# Redesigning a minibinder for a WD40 domain surface

The binder covered a patch of β-strands and connecting loops, where nonpolar side chains lay among serines and a few charged residues. This surface belonged to an anaphase-promoting complex subunit 4 WD40 domain-containing protein from Endozoicomonas sp. 8E.

Target sequence, possibly a single domain: MVRKNTIHENNVASAALSAEACHLLTGSRDNTAKIYRHMADGSWETITTIPHESWVNATVFSLDGEHALTASRDGTAKIYSLGCDGSWSEKACLSHDGWVQSASFSDDGSYVVTAGGHMVKITELKRSDLLPASPLFQRICTIL

Starting minibinder, 63 residues: MEINLYDIKDEGVFQIDEDHYLVVKRPEGDDKDEPVTIIIKVKDHWFKVTLLSGYFSVESVKI

The binder's N-terminal segment paired backbone to backbone with target H118, V120 and I122, while its sixth strand hydrogen-bonded to target Q101, S102 and S104. Between these edges, binder I40, V42, F47 and V49 rested on largely nonpolar surface.

All structures and outcomes here came from computational prediction and scoring, without experimental confirmation. Each candidate changed the baseline, meaning the best binder so far.

## I to S at position 3, I to E at position 40

This candidate was predicted to weaken binding. Binder I3 had made a backbone hydrogen bond with target V120, and I40 had touched target I122. The new complex was too uncertain to interpret, though a charge beside nonpolar I122 was a plausible cost.

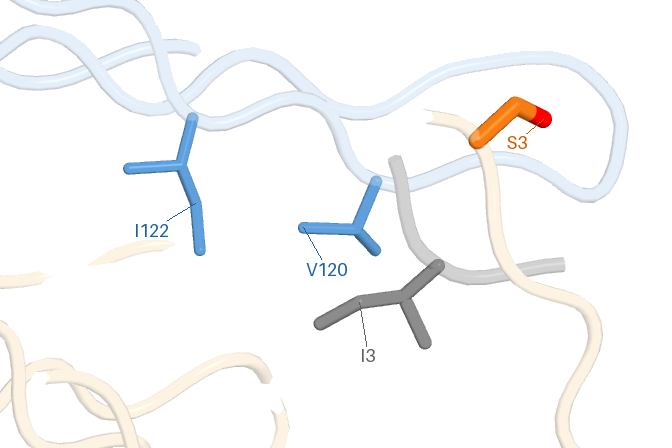
I to S at position 3, overlaid on the baseline pose near target V120 and I122, with the old side chain gray, the new one orange and target residues blue. In every panel, a dashed line is a polar contact in that particular model; some don't hold up in repeat predictions, and the text doesn't count them.

## F to H at position 56

This single change was inferior by the score. Binder F56 had lain against target Q101, A115 and G116, whereas the candidate could not be placed reliably. Histidine keeps a ring but is more polar, suggesting that the site preferred nonpolar contact.

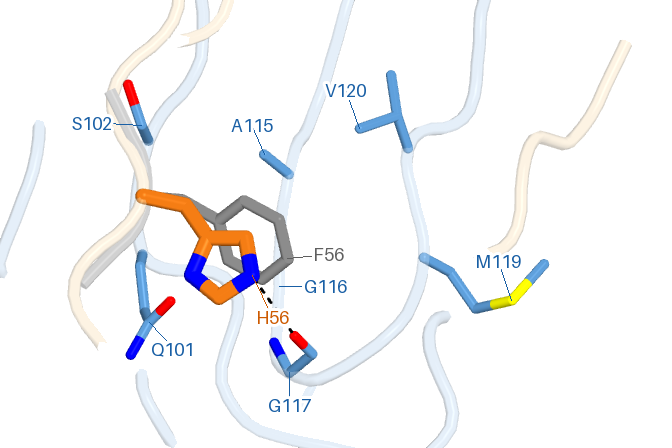
F to H at position 56, with target Q101, A115 and G116.

## M to H at position 1, V to H at position 58

Predicted binding weakened. Binder M1 had contacted target I122, and V58 had nestled among target S102, A103, S104 and V113. Histidine may have been too bulky or polar there, but no trustworthy structure emerged to separate the two changes.

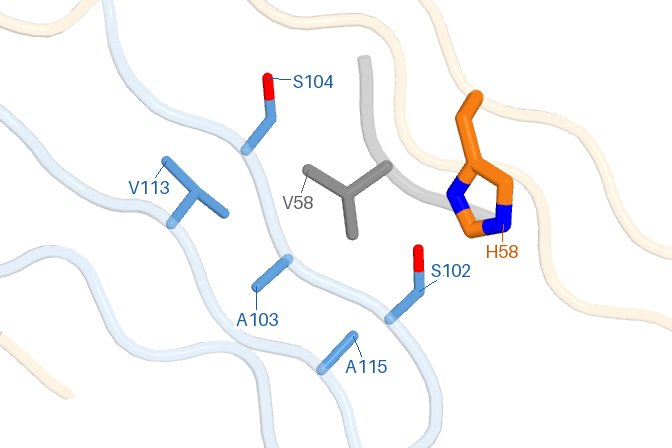
V to H at position 58, overlaid on the baseline pose near target A103 and V113.

## M to E at position 1, E to N at position 2, V to A at position 58, E to D at position 59

The combination scored as inferior, and its placement was uncertain. It removed the charge behind binder E2's salt bridge to target K121 and shortened V58 beside target V113. Either could have mattered, as could the new charge near target I122.

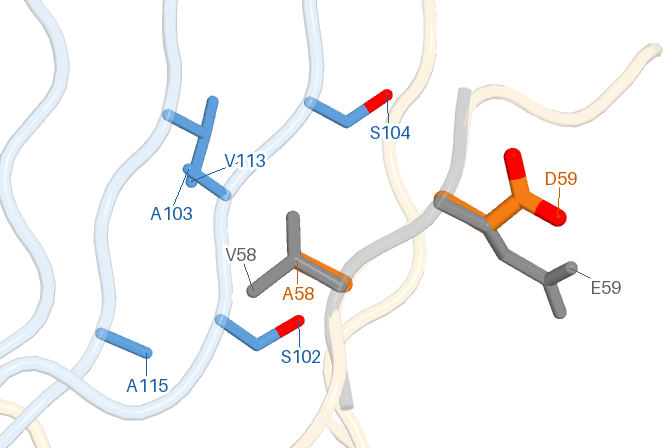
V to A at position 58 and E to D at position 59, overlaid on the baseline pose near target S104 and V113.

## L to E at position 5

Glutamate in this loop was predicted to weaken binding. Binder L5 had bonded to target H118 through its backbone, which glutamate could also do. With no dependable new structure, the contacts left the loss unexplained.

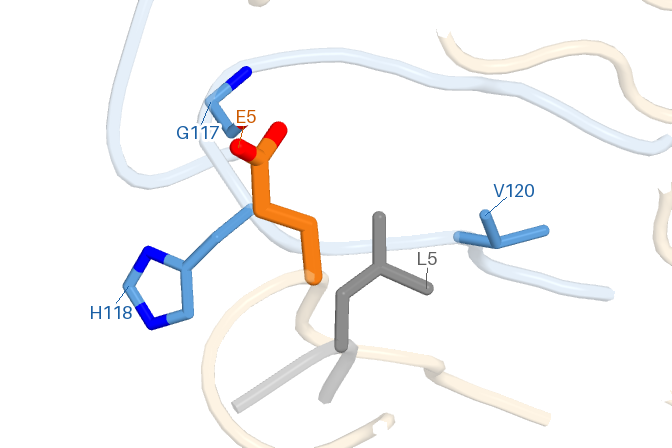
L to E at position 5, overlaid on the baseline pose near target H118 and V120.

## F to L at position 56, E to Q at position 59

The score was essentially unchanged, so the baseline stayed. Binder L56 retained the contacts with target Q101, A115 and G116, suggesting that a ring was dispensable, and position 59 still only grazed target S104. Binder F47 and V58 lost contact with target F105 and S104, respectively.

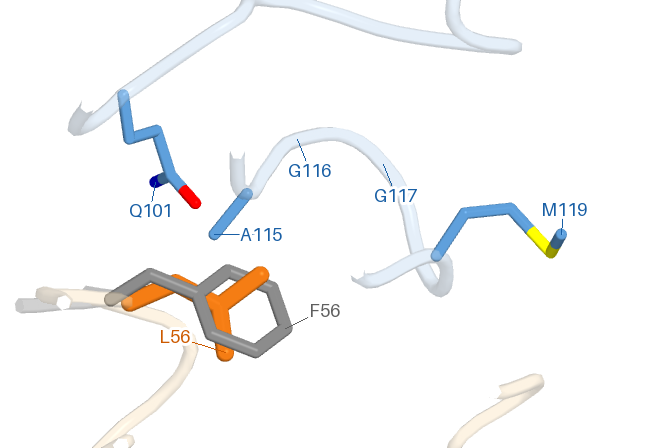
F to L at position 56, with the old binder overlaid on the new pose near target Q101 and A115.

## E to S at position 2, K to R at position 43, F to Y at position 47, F to Q at position 56

Together these were expected to weaken binding, and no clear arrangement emerged. Serine could not keep the salt bridge to target K121, and two well-packed binder phenylalanines became more polar. Their separate costs remained unknown.

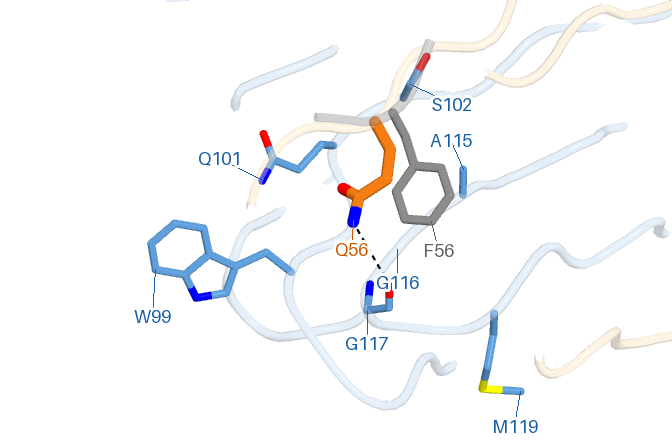
F to Q at position 56, with target W99, Q101 and A115.

## I to V at position 3, V to Q at position 58

By the score, this pair was inferior. Its geometry was unresolved, but a longer, polar side chain at binder position 58 may have fitted poorly against target A103 and V113. Shortening I3 could also have contributed.

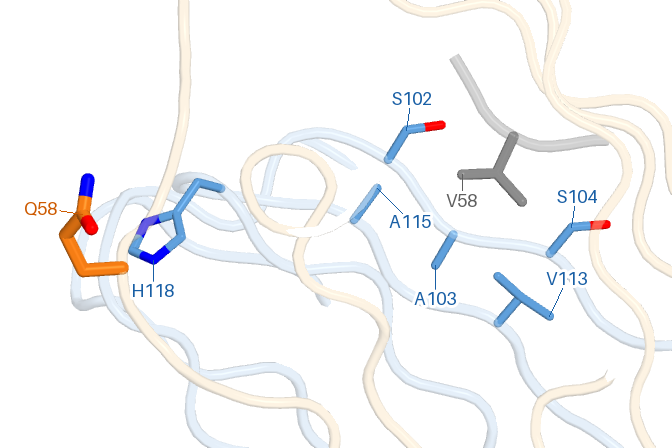
V to Q at position 58, overlaid on the baseline pose near target A103 and V113.

## E to D at position 2, E to Y at position 28

These changes were predicted to strengthen binding, and both entered the baseline. Binder D2, shorter but still acidic, kept the salt bridge to target K121 and the contact with M119. Loop position 28 had no consistent partner before or after, so the contacts did not explain the gain.

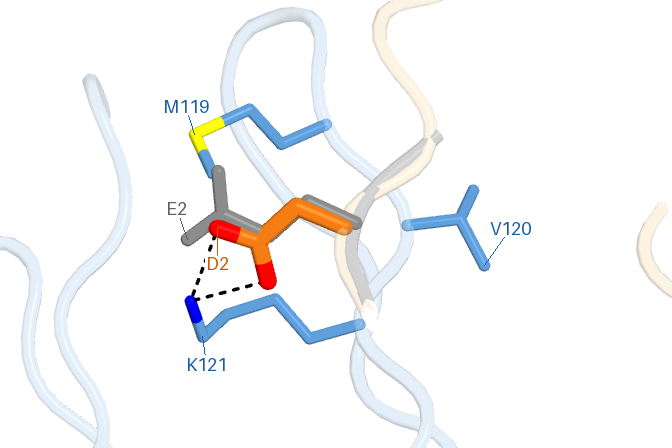
E to D at position 2, with the old binder overlaid on the new pose near target M119 and K121.

## D to W at position 2, Y to V at position 6, I to R at position 40, D to L at position 44

Predicted binding weakened sharply, leaving no credible complex. The binder gave up its acidic partner for target K121 and the tyrosine that hydrogen-bonded to target H118, while gaining a charge beside target I122. Several penalties probably added up.

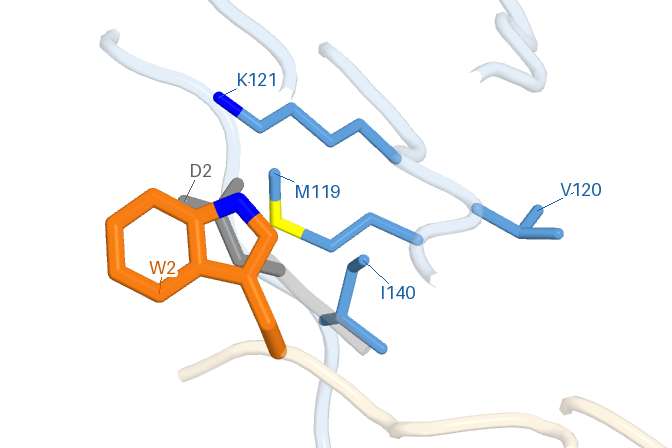
D to W at position 2, with target M119 and K121.

## M to L at position 1, Y to A at position 21, F to E at position 56, E to D at position 59

This candidate scored below the baseline and could not be positioned with confidence. A carboxylate where binder F56 had covered target A115 and G116 was a likely liability, although the other changes might have shared the cost.

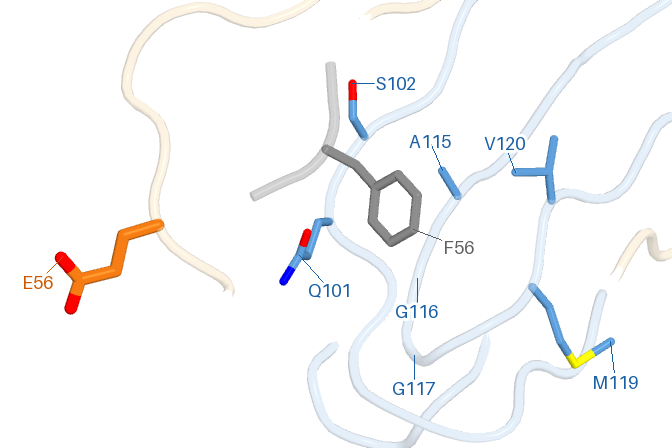
F to E at position 56, overlaid on the baseline pose near target A115 and G116.

## Y to S at position 55, F to M at position 56

Predicted binding held about level, and neither change was kept. Binder M56 preserved the contacts with target Q101, A115 and G116, while position 55 stayed peripheral. Like leucine, methionine apparently supplied enough nonpolar bulk.

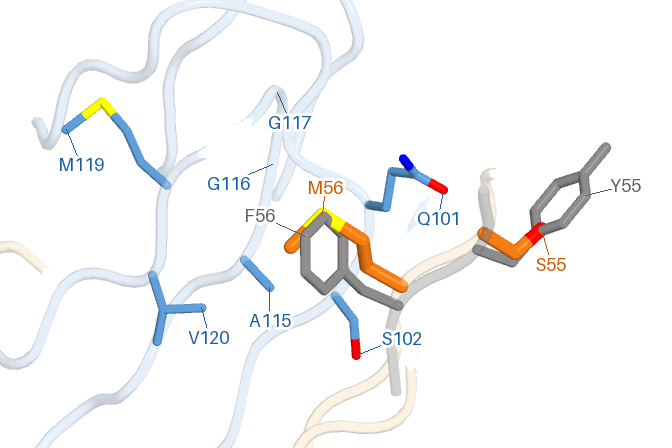
Y to S at position 55 and F to M at position 56, with target Q101 and A115.

## I to L at position 40, V to K at position 42

The pair was far inferior by the score. Both binder residues had touched target I122, and V42 also met target Y111. Burying lysine's charge seemed more disruptive than the conservative leucine, but no reliable structure confirmed this.

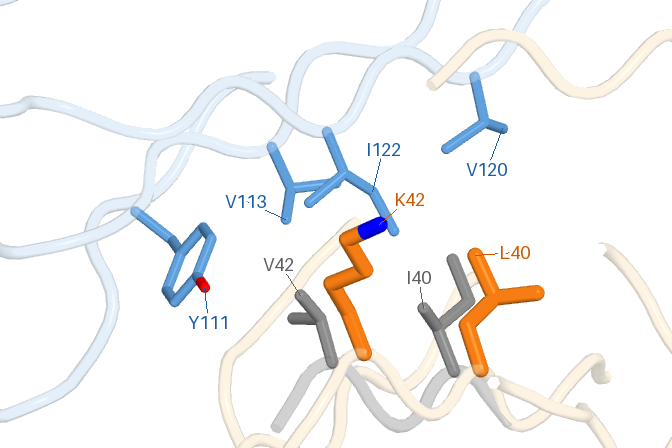
I to L at position 40 and V to K at position 42, with target Y111 and I122.

## Y to F at position 21, H to S at position 45, W to E at position 46, S to L at position 57

Weaker binding was predicted, with an ill-defined complex. Of these binder residues, only H45 had been closely engaged, touching target S106 and Y111 and hydrogen-bonding to S110. Serine may have been too short to substitute, or the other changes may have disturbed the fold.

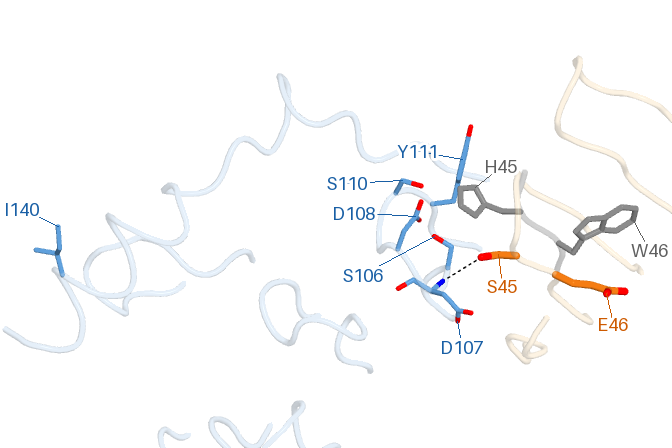
H to S at position 45 and W to E at position 46, with target S106, S110 and Y111.

## H to I at position 20

This change was predicted to strengthen binding greatly and was carried forward. Binder H20, on the third strand, had made no lasting target contact, whereas I20 reached target I122. Binder I3 also gained packing against I122 as M1 lost it. Isoleucine probably completed a hydrophobic cluster around that target side chain.

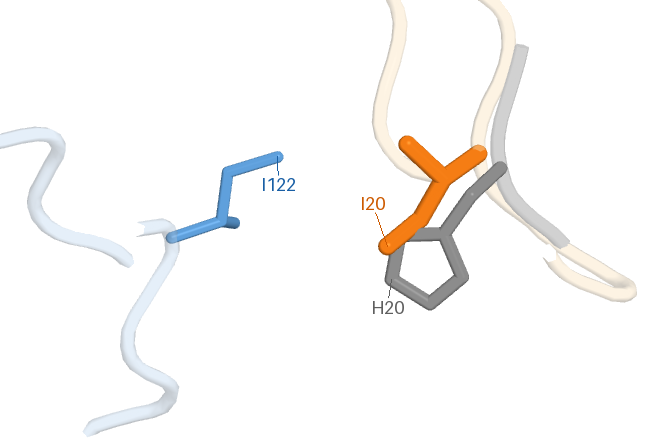
H to I at position 20, with target I122.

## G to N at position 29, T to E at position 37, Y to F at position 55, S to N at position 57

Superior by the score, this candidate became the baseline. Binder positions 29 and 37 lacked stable target contacts, while 55 and 57 only brushed target Q101 and S102. Binder F56 gained target G117 and F47 lost target Y111, hinting at an indirect adjustment that could not be assigned to one change.

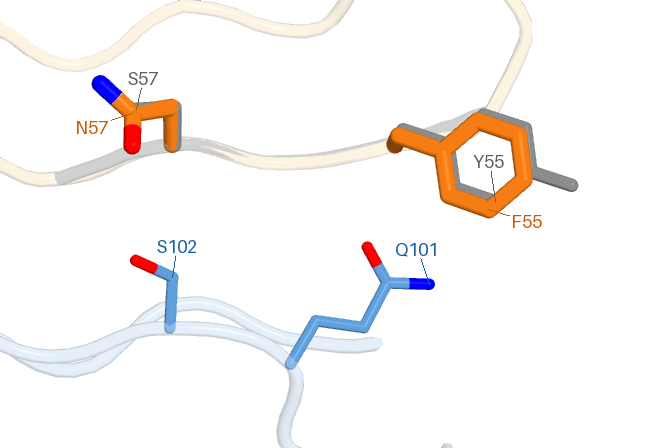
Y to F at position 55 and S to N at position 57, with target Q101 and S102.

## F to K at position 47, F to Q at position 55

Modelled binding became much weaker. Binder F47 had covered target S104, F105, S106 and V113, but K47 offered only a hydrogen bond to S104. Position 55 remained marginal. The binder shifted, gaining a salt bridge from K43 to target D108 but separating I40 from target I122. The new contacts apparently could not repay the lost packing.

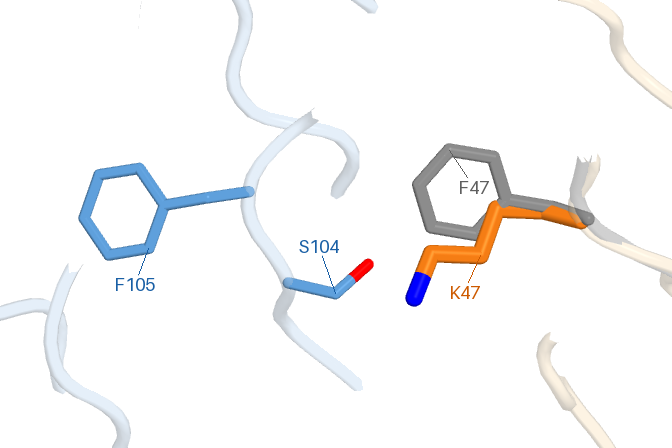
F to K at position 47, with the old binder overlaid on the new pose near target S104 and F105.

## L to N at position 5, Y to S at position 28, F to H at position 55, F to S at position 56

The score rated this candidate inferior. Binder L5 and Y28 had both touched target H118 in the baseline, and their replacements did not. Binder S56 retained only target Q101. The binder moved, with D2 leaving target M119 and K121 for L136, Q138 and R139, perhaps because it had lost its grip on the target loop.

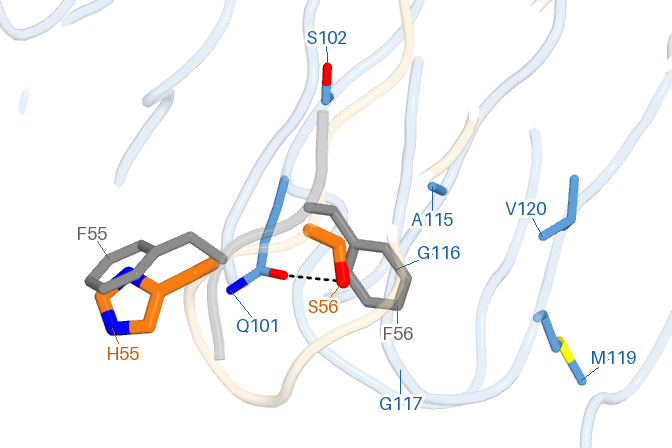
F to H at position 55 and F to S at position 56, with target Q101, A115 and G116.

## The resulting design and what the target wants

The best design was far superior to the start by the score and had a confidently predicted interface. Its new residues were D2, I20, Y28, N29, E37, F55 and N57.

Final sequence: MDINLYDIKDEGVFQIDEDIYLVVKRPYNDDKDEPVEIIIKVKDHWFKVTLLSGFFNVESVKI

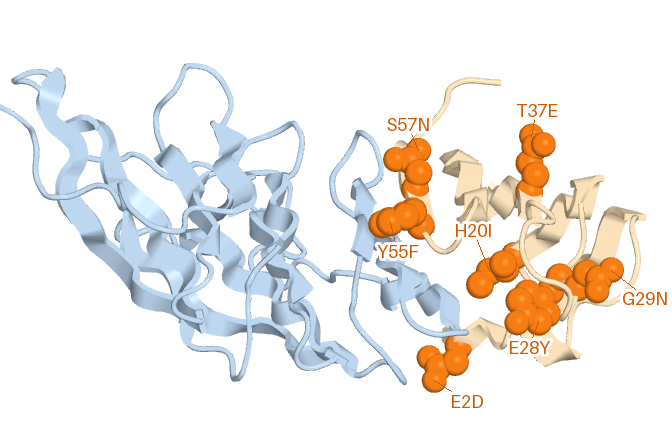
The final complex, with the target pale blue, the binder pale orange and side chains that differ from the start as orange spheres.

The predictions favored a nonpolar core between two hydrogen-bonded edges. Binder I3, I20, I40 and V42 surrounded target I122, with I20 the only gain traced to a single change. Position 56 accepted F, L or M against target A115 and G116, while F47 and V58 covered target V113. Around the rim, the favored designs kept an acid at position 2 for target K121, H45 for target S110, and L5 and Y6 beside target H118.

The predictions argued against histidine at position 56 and glutamate at position 5. Less directly, because the changes came in groups, they discouraged charges at positions 40, 42 and 47, other polar residues at 56, and smaller or more polar replacements for V58.